User: Which surface of the alphaproteobacterial ribonuclease VapC does this 64-residue minibinder cover?

Target: MILLDTNVISEALRPAPSPEVVRWLDANFAGSAISSITILELGAGLALLNAGKRKDALENAITRTVRRFGSRVYAFDAAAAHTAAALLAEARARGLALHQIPNKLADLQIAGIALAYGLDLATRNVGDFEGLRLKLINPWSVGT

Starting binder: MSLEELLEEYAKSPEHSKIYGLAKAFIKALGEYTVDEIKEALRRKYSESELERIYFFHDLHSHQ

Folding the sequences together gives this model.
Amino acid sequence: MILLDTNVISEALRPAPSPEVVRWLDANFAGSAISSITILELGAGLALLNAGKRKDALENAITRTVRRFGSRVYAFDAAAAHTAAALLAEARARGLALHQIPNKLADLQIAGIALAYGLDLATRNVGDFEGLRLKLINPWSVGT
Amino acid sequence: MSLEELLEEYAKSPEHSKIYGLAKAFIKALGEYTVDEIKEALRRKYSESELERIYFFHDLHSHQ
């Protein structure tokens, strides 16, 4: 199962998405999941838009898209939280540079979910997750 | 052009893939056909796995 970072879904929502990302999503949809962190990030982006038909249409598209994942939606739950906290504790104990641990709360939470549930991670920004025990996939550059 | 001809045209010359092309055809067909008519035409030719992916890409682009 491959957990999708928010940037993968955000690309697919664009009017003219990357052909590589579209092909990758088509081939991998049934084996893909999203997290509650992605739902939050998409909703936060919506909240910044002016009220109107465009915002309503985008909200409907996001809601339907999330529903298509069905049971393939992973929460930032207690297991993910313990795993994310363990990453920070390991970094401190080993004296690792903080850039070897996700420095953004959302990325730390997504990494915690992926590790707790044995998921691979699809993201544009593989560098944000380097040094973790995760299989990282960049849908923009698969096969290069 | 009939609904079946529209769907077949988009499937043969997809923007990125057959599935993505059919999702775009779904959006275009809504100008003339109902959701139920389009879904029924798709169910006659494509598998449940293919339909799920067509609907996924249709939902992603339904705001456009």

Model: It covers a patch of helices and loops where the target's nonpolar A12, L13, V22, L25, F29 and F69 lie beside its charged D26, R64 and R68. The binder meets it with helix 4, the tail beyond, and the region around the start of helix 2. All structures and binding outcomes here are computed, and none has been measured.

User: Does binding rise after R53N+Y55A+L60E+H61T?

Model: No, predicted binding falls sharply. These helix 4 swaps remove side chains that form a salt bridge to target D26, rest against R68, cover L13 and hydrogen-bond to the A12 backbone. No reliable pose emerges. Glutamate in a nonpolar spot may be costly, but no swap can be singled out. The start remains the running best.

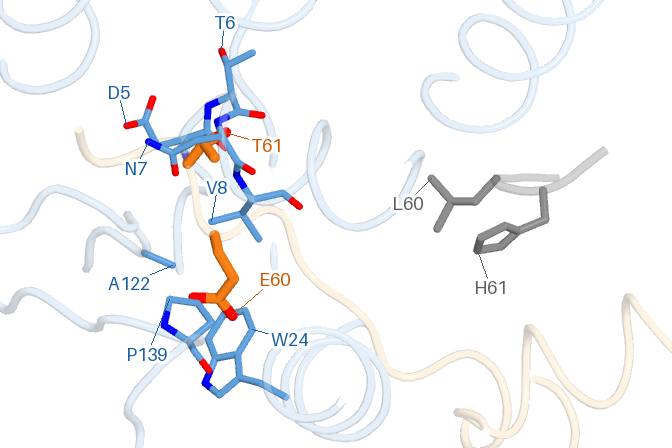
L60E+H61T overlaid on the earlier pose, with old side chains gray, new ones orange, and target residues including D5, N7 and W24 blue. The close-ups each come from a single predicted structure, whose polar contacts are dashed; some don't hold up in repeat predictions, and the text doesn't count them.

User: What's the binding verdict on I19A?

Model: Unfavorable: much weaker predicted binding. Binder I19, in helix 2, lies against target D26, and with alanine the binder has no dependable placement. A methyl group is probably too short to supply that packing.

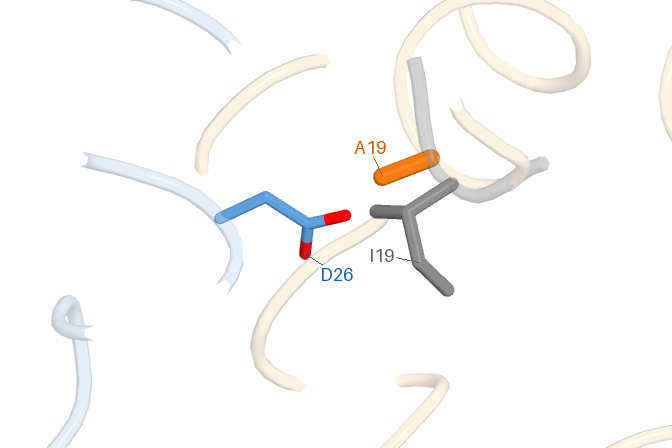
I19A overlaid on the earlier pose, beside target D26.

User: With F57H, would the complex be more or less stable?

Model: Far less stable, as modelled. Binder F57 reaches from helix 4 to target V22, L25 and D26. The histidine candidate finds no convincing pose, perhaps because a smaller, polar ring suits the valine and leucine poorly.

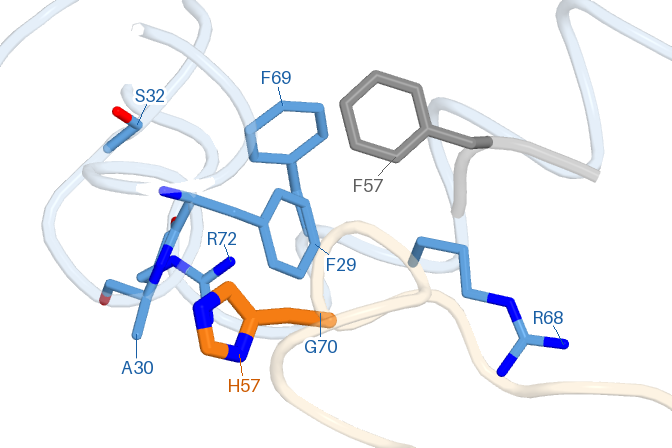
F57H overlaid on the earlier pose, with target F29, R68 and F69.

User: Does Y20F raise binding?

Model: No, computed binding drops steeply. Binder Y20, in helix 2, touches target V22, and removing just its hydroxyl leaves the pose uncertain. That packing contact doesn't explain so large a loss.

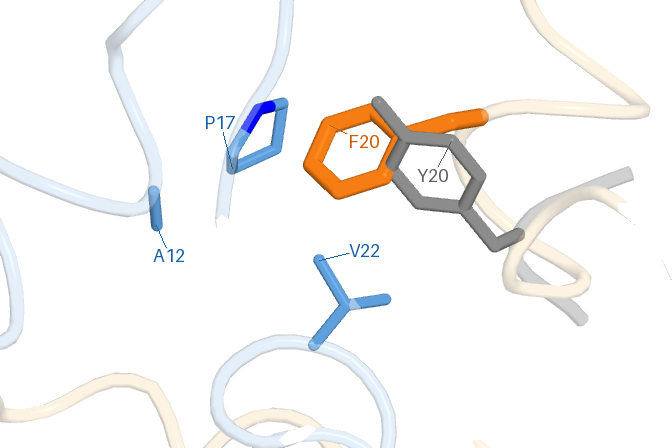
Y20F overlaid on the earlier pose, with target A12, P17 and V22.

User: What's the verdict on H16I+K24L+E52I+F57R?

Model: Unfavorable: binding is expected to be far weaker. In the running best, binder H16 sits against target P19 and V22, binder K24 grazes target P15, and binder E52 meets target F29. The candidate has no trustworthy pose. Putting a charge in place of the binder's F57 ring is a plausible cause, though the other swaps may contribute.

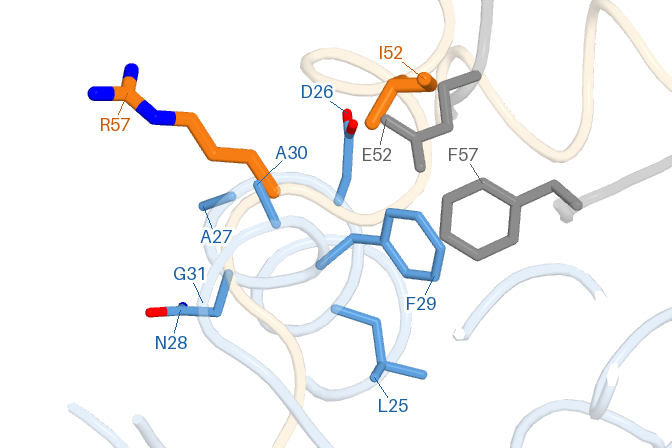
F57R+E52I overlaid on the earlier pose, with target L25, D26 and F29.

User: If H63Y went in, would the complex be more or less stable?

Model: More stable, by prediction. Like the histidine, this tail tyrosine hydrogen-bonds to the backbone of target L13 and nestles against L13, A57, L58 and A61. Since the partners are unchanged, the larger ring may simply fill this nonpolar site better. H63Y is carried into the running best.

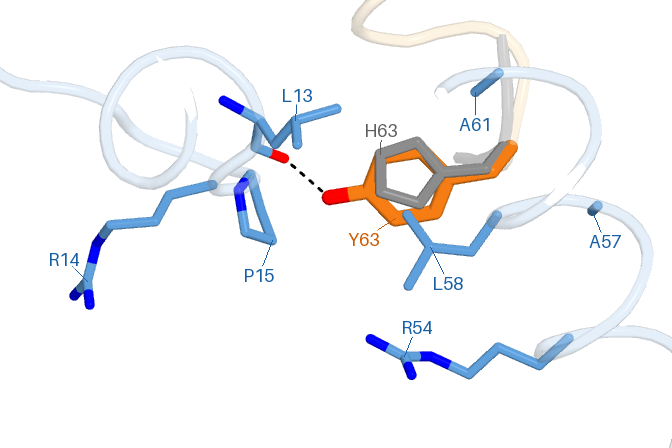
H63Y with target L13, A57, L58 and A61.

User: Does binding rise after F56W?

Model: No, it is predicted to fall a long way. Binder F56, in helix 4, fits among target F29, T65 and F69. Tryptophan yields no reliable pose, suggesting that its double ring is the wrong size or shape for that space.

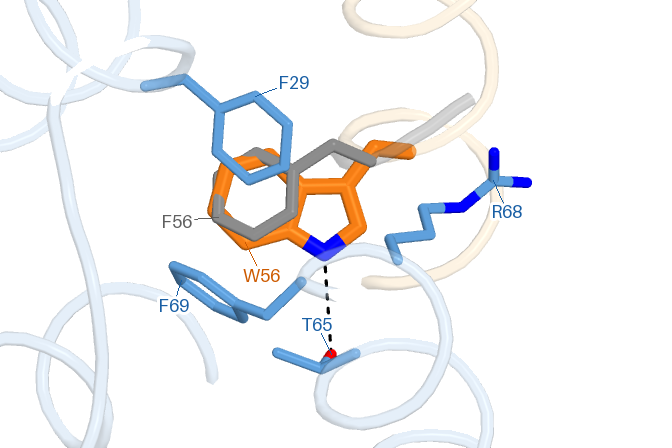
F56W with target F29, T65, R68 and F69.

User: What's the binding verdict on R53L?

Model: Unfavorable: much weaker modelled binding, with no settled pose. Binder R53, in helix 4, forms a salt bridge with target D26 and leans on F29. Leucine offers nonpolar surface but neither the charge nor the reach, so the lost ion pair is a likely cause.

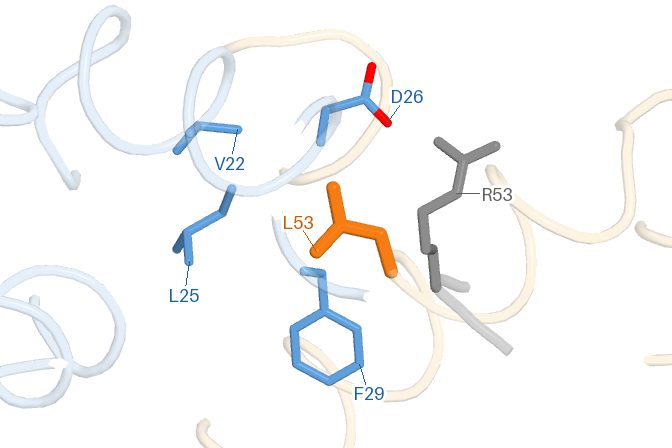
R53L with target V22, L25, D26 and F29.

User: Would L7F+H16F+H58F+Q64L make the complex more or less stable?

Model: More stable, as computed. In the binder's loop, F16 keeps the histidine's contacts with target P19 and V22 and adds P17. Binder L64 touches target P15 as the glutamine does, while binder positions 7 and 58 have no consistent target contact before or after. Elsewhere, hydrogen bonds appear from the binder's E15 backbone to target R23, and from binder H61 to the target's R14 backbone.

Nonpolar side chains may suit this proline-rich stretch, but the gain belongs to the set, and all four swaps join the running best.

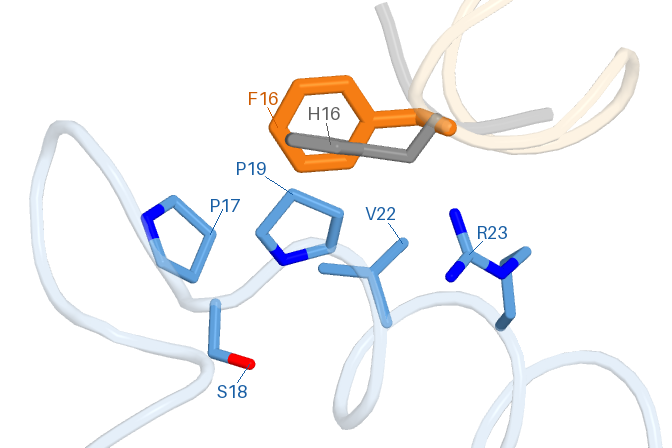
H16F with target P17, P19, V22 and R23.

User: Does binding rise after L64F?

Model: No, predicted binding falls. The binder's terminal leucine rests on target P15, whereas phenylalanine finds no lasting contact, and binder H61 loses its hydrogen bond to the target's R14 backbone. The ring may be too bulky to sit there, so L64 stays.

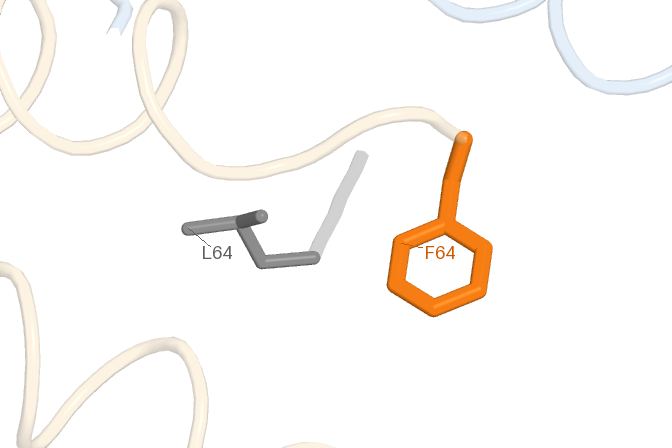
L64F with the old binder overlaid on the new pose and no target residue near enough to draw.

User: What's the verdict on E52L?

Model: Unfavorable: far weaker predicted binding. Binder E52, in helix 4, lies against target F29, and the leucine candidate cannot be placed with confidence. Leucine ordinarily packs well against an aromatic ring, so this contact leaves the loss unexplained.

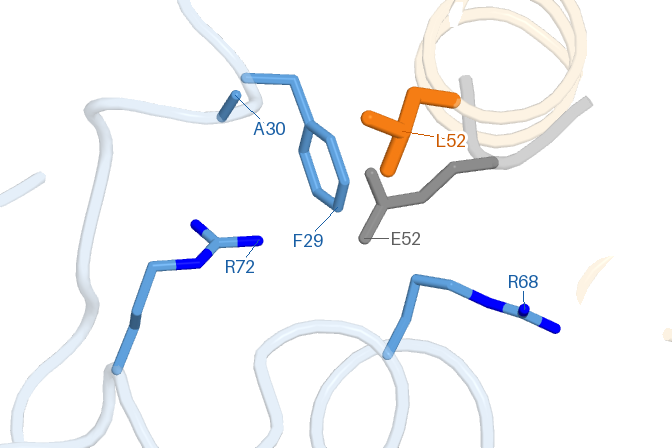
E52L overlaid on the earlier pose, with target F29, R68 and R72.

User: With E15D+R53M+L60I+Y63I, would the complex be more or less stable?

Model: Much less stable in the prediction, which gives no clear pose. The swaps shorten binder E15 beside target P19, remove the charge that pairs with target D26, and reshape both binder side chains covering target L13. Losing the salt bridge would fit the R53L result, but the individual effects can't be separated.

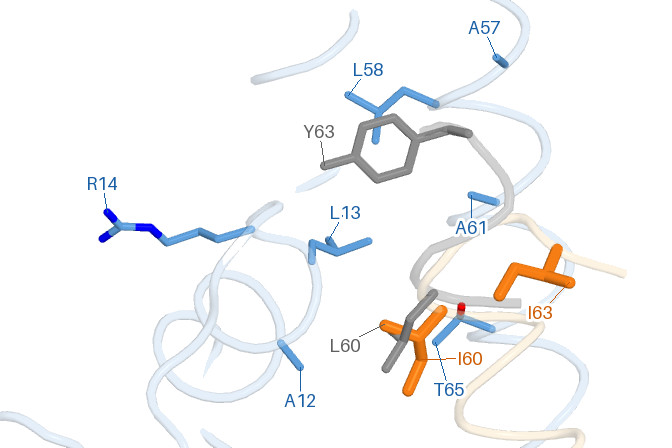
Y63I+L60I overlaid on the earlier pose, with target A12, L13, L58 and T65.

User: Does E52I+F56L+L60R+H61N raise binding?

Model: No, expected binding drops heavily, and the pose is unresolved. These helix 4 swaps alter the packing around target F29, put a charge where leucine meets target A12 and L13, and replace the histidine that bonds to the target's A12 and R14 backbone. Any of those changes could contribute.

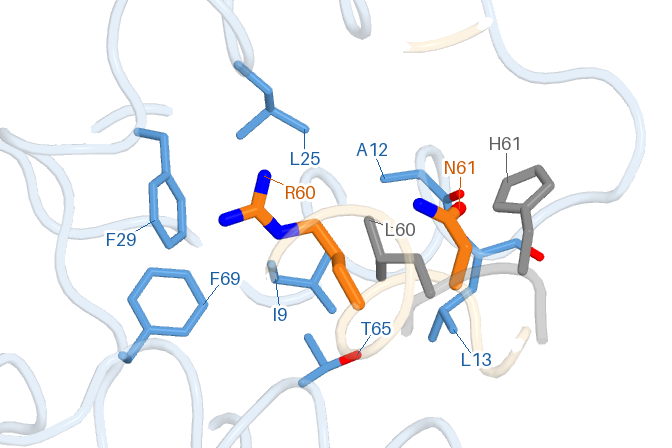
L60R+H61N overlaid on the earlier pose, with target A12, L13, T65 and F69.

User: What's the binding verdict on E15L?

Model: Unfavorable: much weaker computed binding, without a dependable pose. Binder E15, in a loop, touches target P19 and hydrogen-bonds to R23 through its own backbone. Leucine could in principle do both, so the cause is unclear; the loop's shape or attraction to the arginine may depend on glutamate.

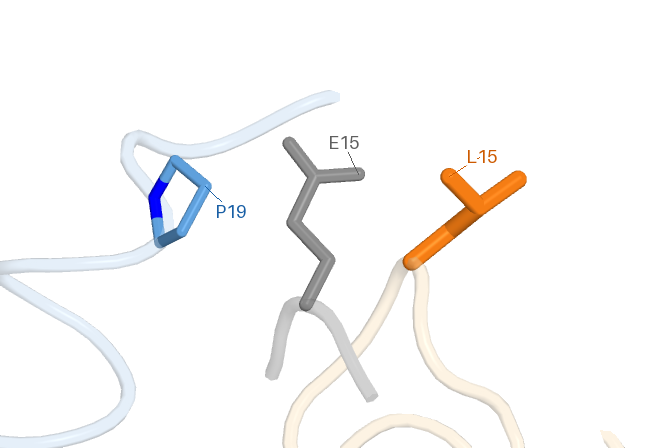
E15L overlaid on the earlier pose, beside target P19.

User: Would F56Y leave the complex more or less stable?

Model: Far less stable, as modelled. In the running best, binder F56 contacts target F29, T65, R68 and F69. Tyrosine adds only a hydroxyl, yet its placement is as uncertain as tryptophan's. Both add bulk and a polar group, which suggests a snug, nonpolar site.

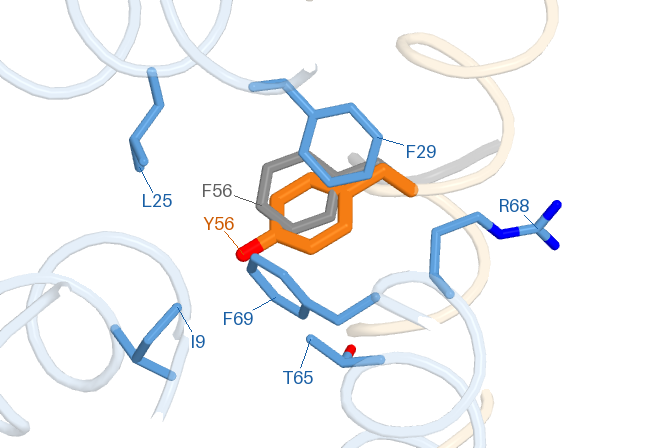
F56Y overlaid on the earlier pose, with target F29, T65, R68 and F69.

User: Does binding rise after Y55K?

Model: No, predicted binding falls sharply. Binder Y55, in helix 4, lies against target R68, and lysine gives no convincing pose. Aromatic rings pack well against arginine, so losing that surface probably hurts, and the added positive charge may be repelled.

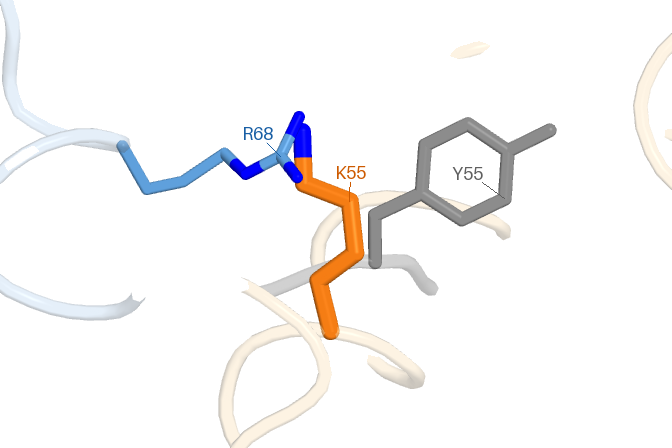
Y55K overlaid on the earlier pose, beside target R68.

User: What's the verdict on I27L?

Model: Favorable: stronger predicted binding. Binder position 27, in helix 2, has no persistent target contact with either side chain, and binder H61 actually stops touching target P15. The contacts don't explain the gain, though better packing within the binder is possible. I27L joins the running best.

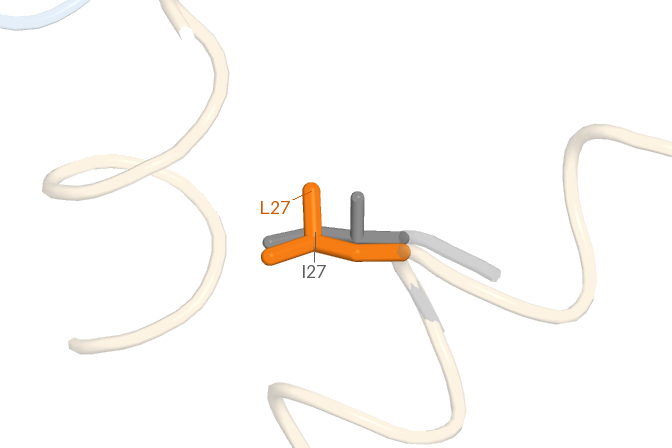
I27L, with no target residue near enough to draw.

User: Which design is best overall?

Model: The one carrying L7F+H16F+I27L+H58F+H63Y+Q64L. It is predicted to bind far better than the start, and its interface is modelled with confidence.

Final binder: MSLEELFEEYAKSPEFSKIYGLAKAFLKALGEYTVDEIKEALRRKYSESELERIYFFFDLHSYL

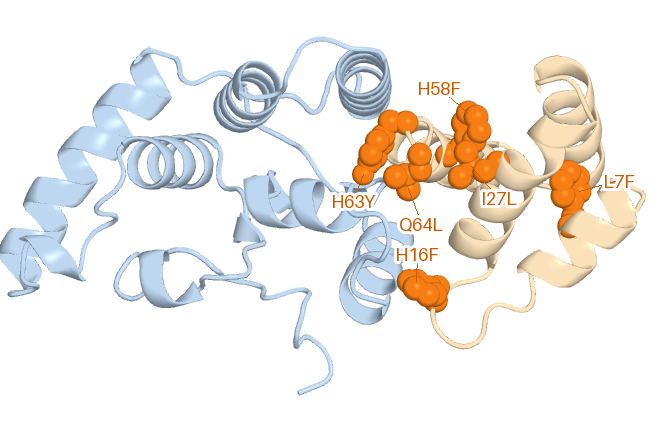
The whole final complex, with the target pale blue, the binder pale orange and side chains that differ from the start as orange spheres.

User: What does this target want from a binder?

Model: The predictions favor a closely fitted nonpolar center on helix 4: binder F56 against target F29, T65 and F69, binder F57 against target V22 and L25, and binder L60 against target A12 and L13. In the tail, they favor tyrosine at 63 and leucine over phenylalanine at 64. Binder F16 appears to suit the target's P19 and V22, though its support, like that for binder L60 and H61, comes only from combined swaps.

Around that center, the favored design surrounds target D26 with a salt bridge from binder R53, a hydrogen bond from S17 and packing from I19. It meets target R68 with binder Y55 and D59, and target R64 with binder D59 and S62, while binder H61 and Y63 hydrogen-bond to the target's backbone.

In the binder, the predictions argue against larger or more polar rings at 56, polar side chains at 57, leucine at 53, lysine at 55 and alanine at 19. They also favor keeping E15, Y20 and E52, where making the side chain more hydrophobic greatly weakens modelled binding.